Biochemist: The target is the FAD assembly factor SdhE from Hydrogenovibrio: MYQLLTPTWQILTEELQRKALANACRRGNAETEVLLKPYVSQLKNEDERILFARLLEQEDQALFEWMMDEMQAPDEFRELIRNIRRHYLQVEGSF

The starting nanobody, numbered sequentially along its chain: QVQLVESGGGLVQAGGSLRLSCAASGRIFSSAAMGWFRQAPGKEREFVAVVSGDGSTTDYAHSVKGRFTISRDNAKNTVYLQMNSLKPEDTAVYYCAVLAIIPGRGLRDYWGQGTQVTVSS

Predicted starting complex, target first:
Amino acid sequence: MYQLLTPTWQILTEELQRKALANACRRGNAETEVLLKPYVSQLKNEDERILFARLLEQEDQALFEWMMDEMQAPDEFRELIRNIRRHYLQVEGSF
Amino acid sequence: QVQLVESGGGLVQAGGSLRLSCAASGRIFSSAAMGWFRQAPGKEREFVAVVSGDGSTTDYAHSVKGRFTISRDNAKNTVYLQMNSLKPEDTAVYYCAVLAIIPGRGLRDYWGQGTQVTVSS
Repeated sequence: MYQLLTPTWQILTEELQRKALANACRRGNAETEVLLKPYVSQLKNEDERILFARLLEQEDQALFEWMMDEMQAPDEFRELIRNIRRHYLQVEGSF
Repeated sequence: QVQLVESGGGLVQAGGSLRLSCAASGRIFSSAAMGWFRQAPGKEREFVAVVSGDGSTTDYAHSVKGRFTISRDNAKNTVYLQMNSLKPEDTAVYYCAVLAIIPGRGLRDYWGQGTQVTVSS
């Protein structure tokens, strides 16, 4: 988290950070966006938003592989990936 | 590859107004947050104003609230800073900034070259 922060990120309010993350989920890959974007509302504090931002720095192919099998994800992202998948299944299951 | 070009700076009397523009070119996504920072001689760069990618949410440094207004025109990839009721302490080089999260490259700030604003008493 420490070295990935920028001066602009550091001055954003919580609402502005969430909007930046939600917009960054639009990557030209509908499958990735559908999985990632709904989770932004679940990020409770800045540390979680920073970890999510670091996830968004990754290439689409890697993210897709990790969403299919969380054991392929680097250790730092594995729990986050698991939570994103669980949230997606809950949202889809409620309708 | 991102280029930011500021314009609209200059010399103005206290109480006057200026409008700064920052035109963004290259692969700047319309959803990126954009803002302004400033740096007076001998001081650290400080935050001035920021606007969300869709233009709907803004924030301002306390020292400029009520006097400065940030806006953006996504069709032109341009952010504006309307500066009213200018004071000598607003004298600084004003920098446009864009925050982007780019797959494969990470969280990035892009900066313009700056435009000088000088407010005479």

Structural biologist: Every structure and binding outcome here is predicted from modeled complexes, not measured.

Biochemist: Does I101L show enhanced predicted affinity over the starting design?

Structural biologist: No, comparable. Either side chain at this CDR3 position rests against the target's A24 and L56, as suits two similar hydrophobic residues. A few nearby loop contacts slip at no evident cost. The start remains the working design.

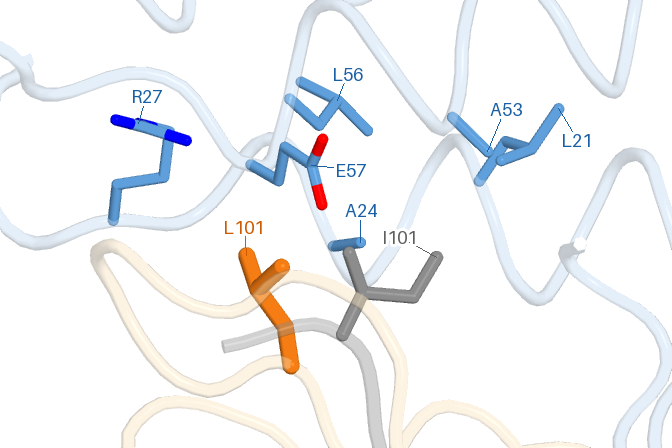
I101L beside target L21, A24, R27, A53, L56 and E57, with the old side chain gray, the new one orange and target residues blue. Only one of the repeated predictions is pictured each time, with dashes for its possible hydrogen bonds; a bond that most other predictions lack is treated as absent in the text.

Biochemist: Should I expect S31H to leave binding intact, or change it?

Structural biologist: Expect it to stay intact. In CDR1, histidine loses serine's packing against the target's N23 but keeps the backbone hydrogen bond to it, which needs no particular side chain. Serine stays.

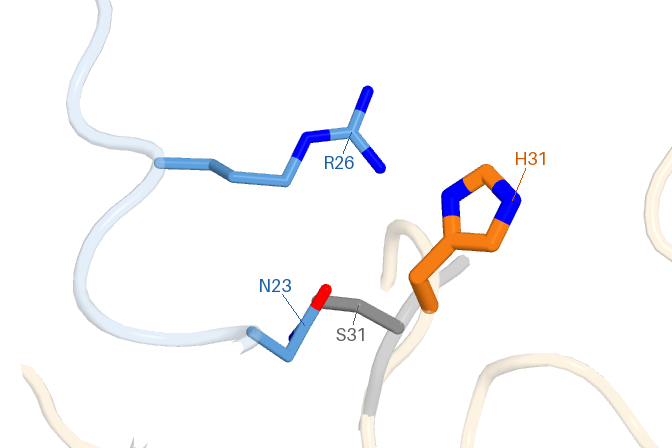
S31H with target N23 and R26.

Biochemist: True or false: relative to the working design, R108Y would favor binding.

Structural biologist: False; it is predicted to disfavor binding sharply. This CDR3 arginine only grazes the target's T6, yet the tyrosine variant has no reliable docking position. Lost contacts don't explain that; perhaps the rigid ring disturbs the loop. We keep arginine.

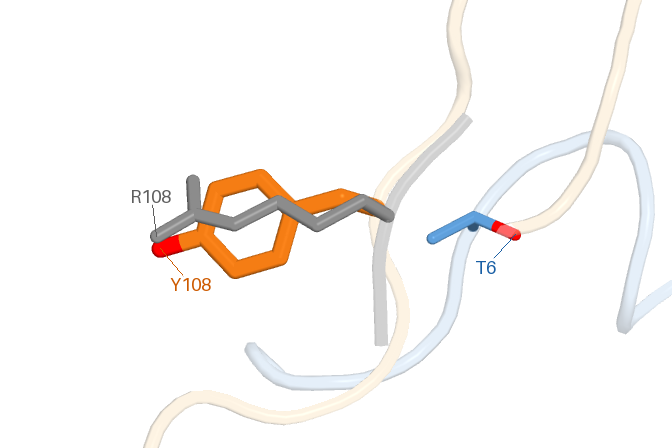
R108Y laid onto the earlier design's pose, with target T6.

Biochemist: Does A33V enhance predicted affinity?

Structural biologist: Yes, it does. The CDR1 alanine has no consistent contact, whereas valine reaches A20 on a target helix. Its extra methyl groups probably fill a small hydrophobic gap. A33V enters the working design.

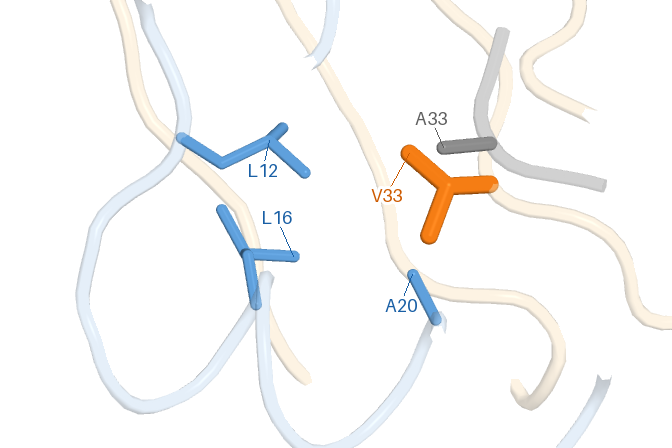
A33V with target L12, L16 and A20.

Biochemist: Should I expect P103V/G104A to change binding?

Structural biologist: Yes, much for the worse in the model. In CDR3, P103 lies against the target's R27, and G104 makes a backbone-to-backbone hydrogen bond with its E57. Neither replacement holds a contact, and despite gains elsewhere, the binder's L99 and I101 lose target W9 and A24, respectively. Proline restricts the backbone and glycine permits unusual turns, so the loop's shape may depend on either or both. The pair is dropped.

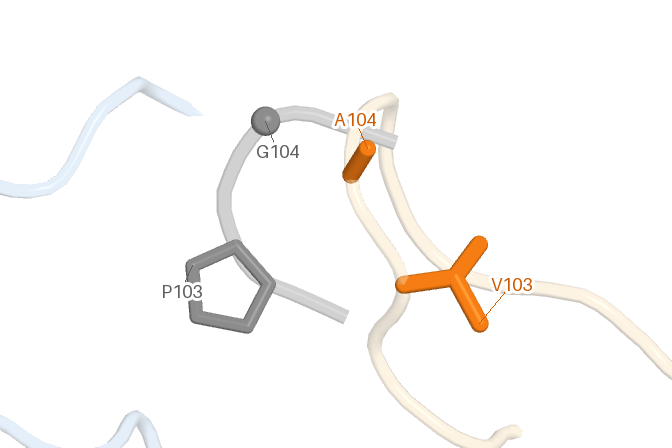
P103V/G104A, with the old binder laid onto the new pose and no target residue close enough to draw.

Biochemist: True or false: L99P would favor binding.

Structural biologist: False; the prediction is weaker binding. Proline still meets the target's T8 and W9, as leucine does. Other contacts shuffle, though, and the binder's L107 loses its backbone hydrogen bond to target E57. Proline's constrained backbone may distort the base of CDR3, so leucine stays.

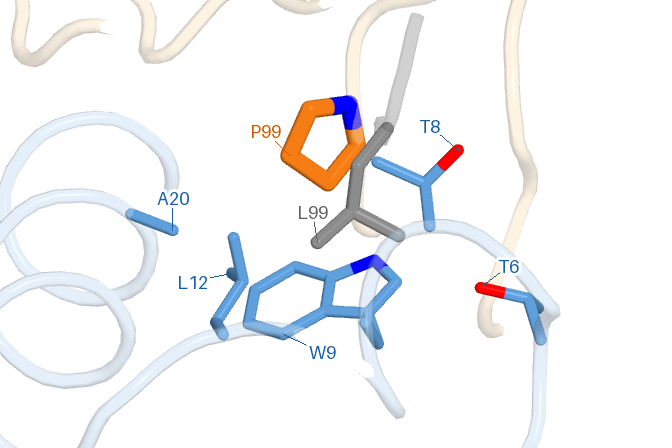
L99P with target T6, T8, W9, L12 and A20.

Biochemist: Does S31E/D109Y show enhanced affinity over the working design?

Structural biologist: No, predicted affinity is greatly diminished, and no dependable pose emerges. The binder's S31 only brushes target N23 and R26, but D109 in CDR3 hydrogen-bonds to target T6 and T8, including the T8 backbone. Tyrosine cannot mimic that compact carboxylate, making it the likelier cause, though this round cannot separate the two. Neither is kept.

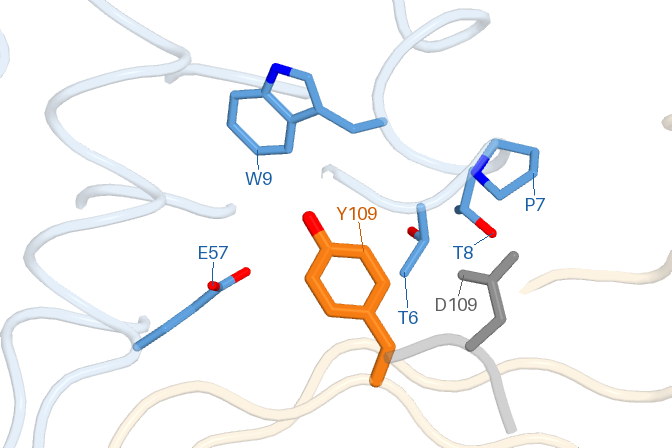
D109Y with target T6, P7, T8, W9 and E57.

Biochemist: Should I expect L99H/L107N to leave binding intact?

Structural biologist: Yes, intact by prediction, though the chemistry shifts. H99 keeps the target's W9 and trades packing on T8 for packing and a hydrogen bond with T6. N107 gives up target T6 and W9, keeps L5, and adds hydrogen bonds to E57 and the A53 backbone. The polar bonds may offset the lost hydrophobic contact. Both leucines stay.

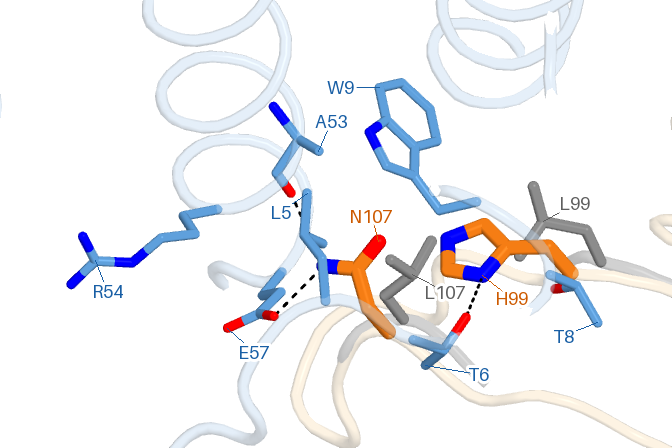
L99H/L107N with target L5, T6, T8, W9, A53, R54 and E57.

Biochemist: True or false: S30N would favor binding.

Structural biologist: False; modeled binding is unaffected. Both small polar residues sit at the rim in CDR1, hardly reaching the target's N23. We keep serine.

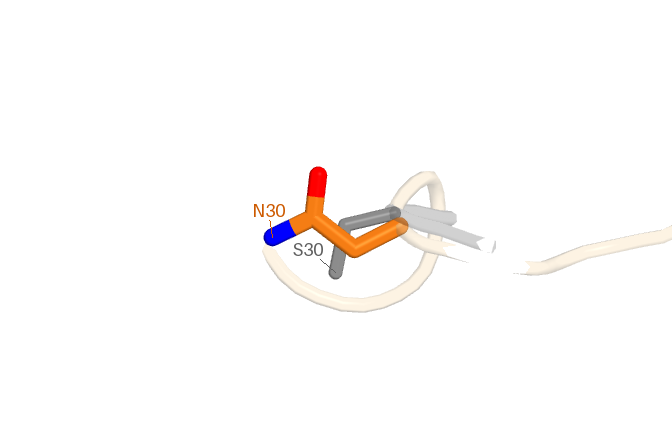
S30N, with no target residue close enough to draw.

Biochemist: Does S30T/I102P enhance predicted affinity?

Structural biologist: No, it is comparable. T30 gains a backbone hydrogen bond to the target's N23, while P102 loses isoleucine's faint contact with target E57. The binder's L107 also loses its bond to E57, so that loss alone need not be costly. Neither substitution is adopted.

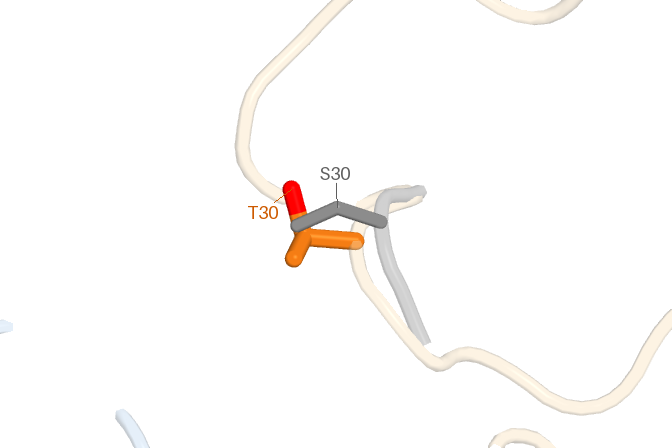
S30T, with no target residue near enough to show.

Biochemist: Should I expect R108Q to change binding?

Structural biologist: No, it should remain intact in the model. Glutamine skims the target's T6 just as arginine does. The positive charge therefore looks dispensable, which points toward ring shape as tyrosine's problem. The working design is unchanged.

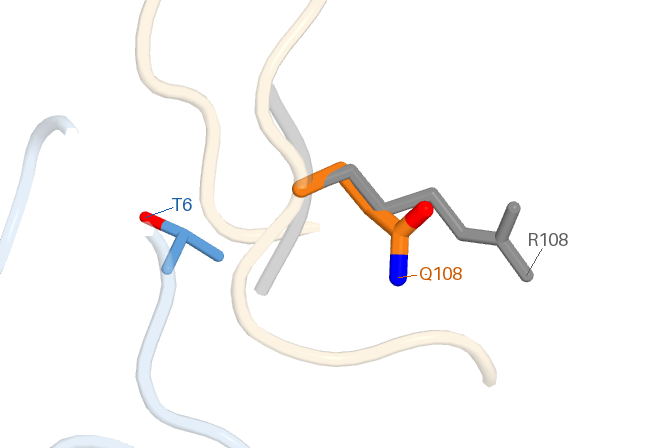
R108Q with target T6.

Biochemist: True or false: D109M would favor binding.

Structural biologist: False; it would strongly disfavor predicted binding, leaving no credible pose. Methionine cannot reproduce aspartate's hydrogen bonds to the target's T6 and T8. This time position 109 changes alone, so the aspartate looks like an anchor, and it stays.

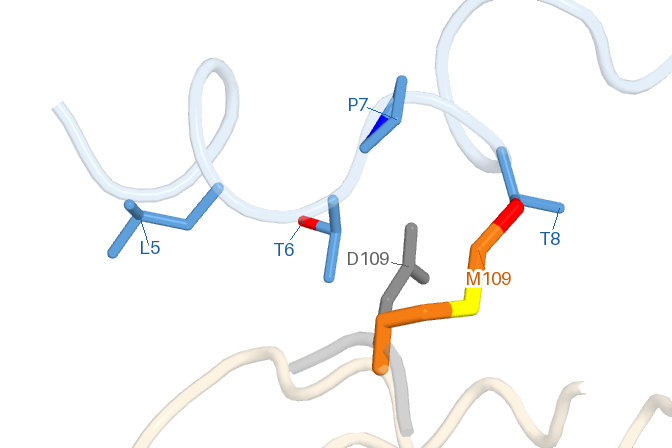
D109M with target L5, T6, P7 and T8.

Biochemist: Does A32N/R105V show enhanced affinity?

Structural biologist: Yes, enhanced in the prediction. Before and after, position 32 in CDR1 only brushes the target's N23, and position 105 in CDR3 its E57. The binder's neighboring S31 gains a hydrogen bond to N23, but the contacts explain little else, and neither substitution can take sole credit. Both join the working design.

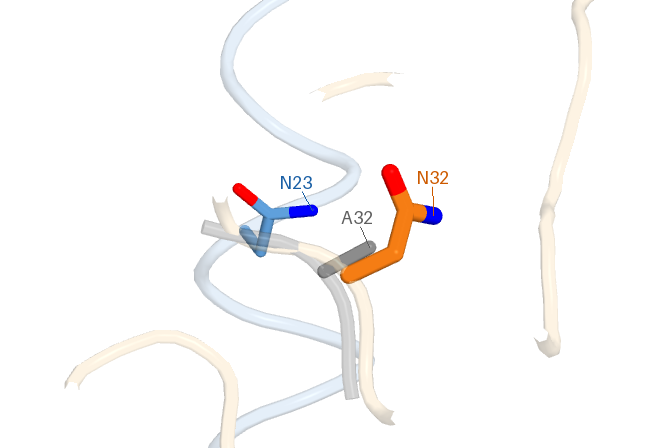
A32N with target N23.

Biochemist: Should I expect I102L to leave binding intact, or change it?

Structural biologist: Expect it intact. Both isomers make only glancing contact with the target's E57, so branching probably matters little here. The binder's S31 picks up a backbone bond to target N23 without evident benefit. Isoleucine stays.

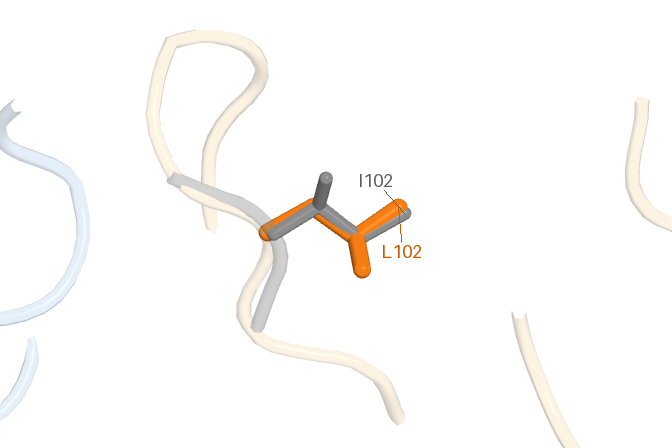
I102L, with no target residue within drawing range.

Biochemist: True or false: S56R/A97T would favor binding.

Structural biologist: False; predicted binding is about the same. In CDR2, arginine loses serine's hydrogen bond to the target's K19, a poor partner for another positive residue. At the base of CDR3, threonine turns alanine's marginal contact with target T8 into a hydrogen bond. These may cancel, or both may be minor. Neither is retained.

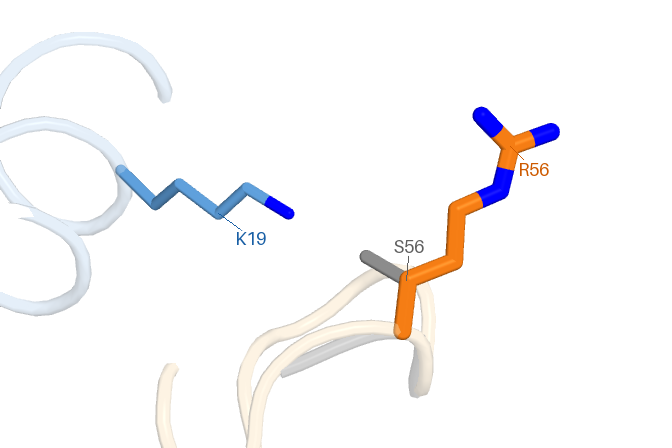
S56R with target K19.

Biochemist: Does D59L/G106R enhance predicted affinity?

Structural biologist: No, comparable. In CDR2, leucine extends aspartate's packing on the target's T13 to the hydrophobic I11 and L16. But where glycine merely grazed target E57, R106 brings a positive charge near target R54, and the binder's L99 loses W9 on the target. Repulsion might mask a packing gain, though the pair cannot show that. We keep the working design.

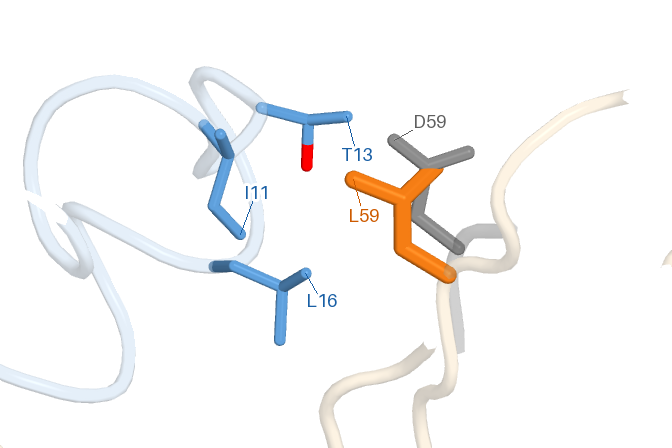
D59L with target I11, T13 and L16.

Biochemist: Should I expect L107M to change binding?

Structural biologist: Yes, for the better in the model. Methionine preserves leucine's packing against the target's T6 and W9 and the backbone bond to E57, and it reaches target L5, which leucine no longer does in the working design. A longer, flexible chain plausibly fits this hydrophobic patch better. The binder's S31 loses its hydrogen bond to target N23, yet the gain stands, and L107M is carried forward.

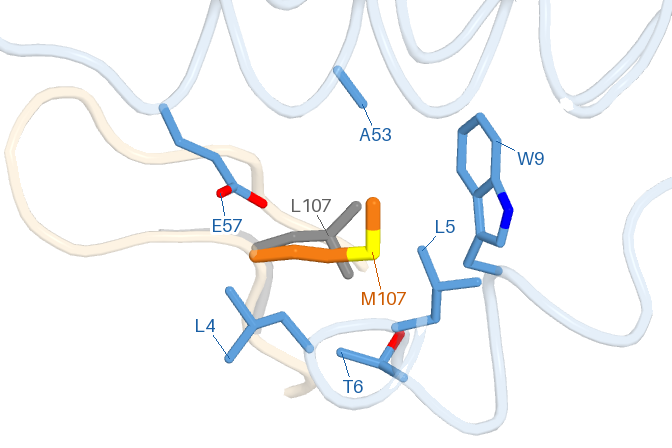
L107M with target L4, L5, T6, W9, A53 and E57.

Biochemist: True or false: T58S/R108T would favor binding.

Structural biologist: False; computed binding is unaffected. Position 58 in CDR2 has no lasting contact with either residue, and T108, like arginine, scarcely meets the target's T6. Again a non-aromatic polar residue is tolerated there. Neither is taken up.

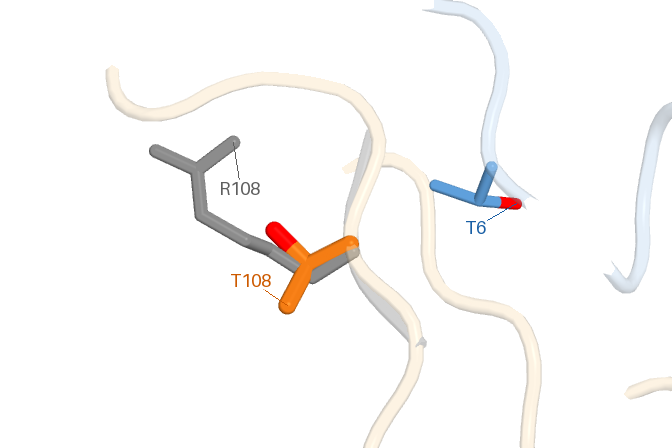
R108T with target T6.

Biochemist: Does I102R show enhanced predicted affinity?

Structural biologist: No, comparable. Arginine lies loosely by the target's L56 and E57, forming no salt bridge with the glutamate, while the binder's I101 loses its contact with E57. Being near an opposite charge seems insufficient. Isoleucine remains.

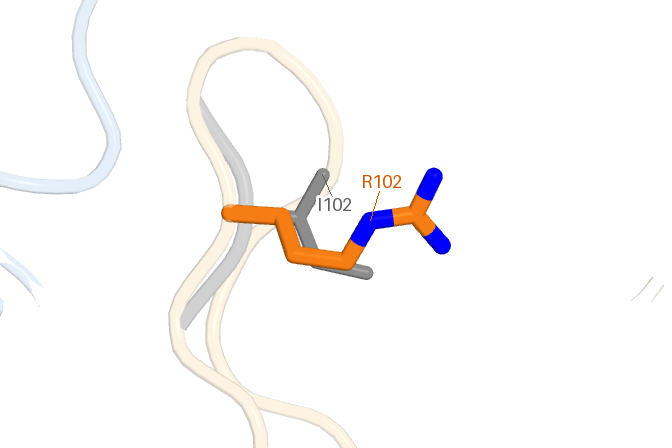
I102R, with no target residue close enough to draw.

Biochemist: Which design comes out best overall?

Structural biologist: The one carrying A32N/A33V/R105V/L107M. It is predicted to bind far better than the start, with a confidently modeled interface: QVQLVESGGGLVQAGGSLRLSCAASGRIFSSNVMGWFRQAPGKEREFVAVVSGDGSTTDYAHSVKGRFTISRDNAKNTVYLQMNSLKPEDTAVYYCAVLAIIPGVGMRDYWGQGTQVTVSS

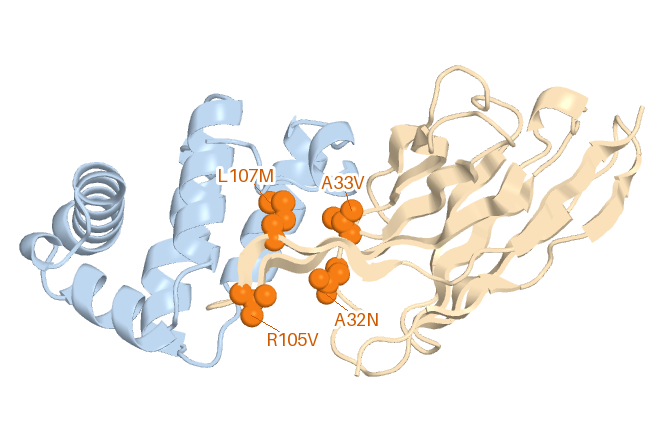
The whole final complex, target pale blue and binder pale orange, with side chains that differ from the start as orange spheres.

Biochemist: So what does this target want from a binder?

Structural biologist: The predictions favor a CDR3 that grips the target's N-terminal stretch. That means aspartate at binder position 109, hydrogen-bonded to target T6 and T8, and methionine at 107, against target L5, T6 and W9. Leucine at 99 covers target T8 and W9, although a polar pair at 99 and 107 matches the two leucines. The loop also needs to reach the target's helices, with isoleucine or leucine at 101 against A24 and L56, and the P103 and G104 pair meeting target R27 and E57.

In CDR1, the models favor valine at 33 against target A20. N32 with V105 helps as a pair, for unclear reasons. The binder's D54, S56 and T57 surround target K19 with acidic and hydroxyl groups, while its F37, F47, V50 and W111 cover target P7, T8, I11 and L12. Apart from S56, those residues are never varied, so their importance is inferred from contacts alone.

The predictions argue against replacing D109 with a large hydrophobic residue, swapping out P103 and G104 together, or placing proline at 99 or tyrosine at 108. Binder positions 30, 58 and 102 tolerate the substitutions tried but show no predicted gain.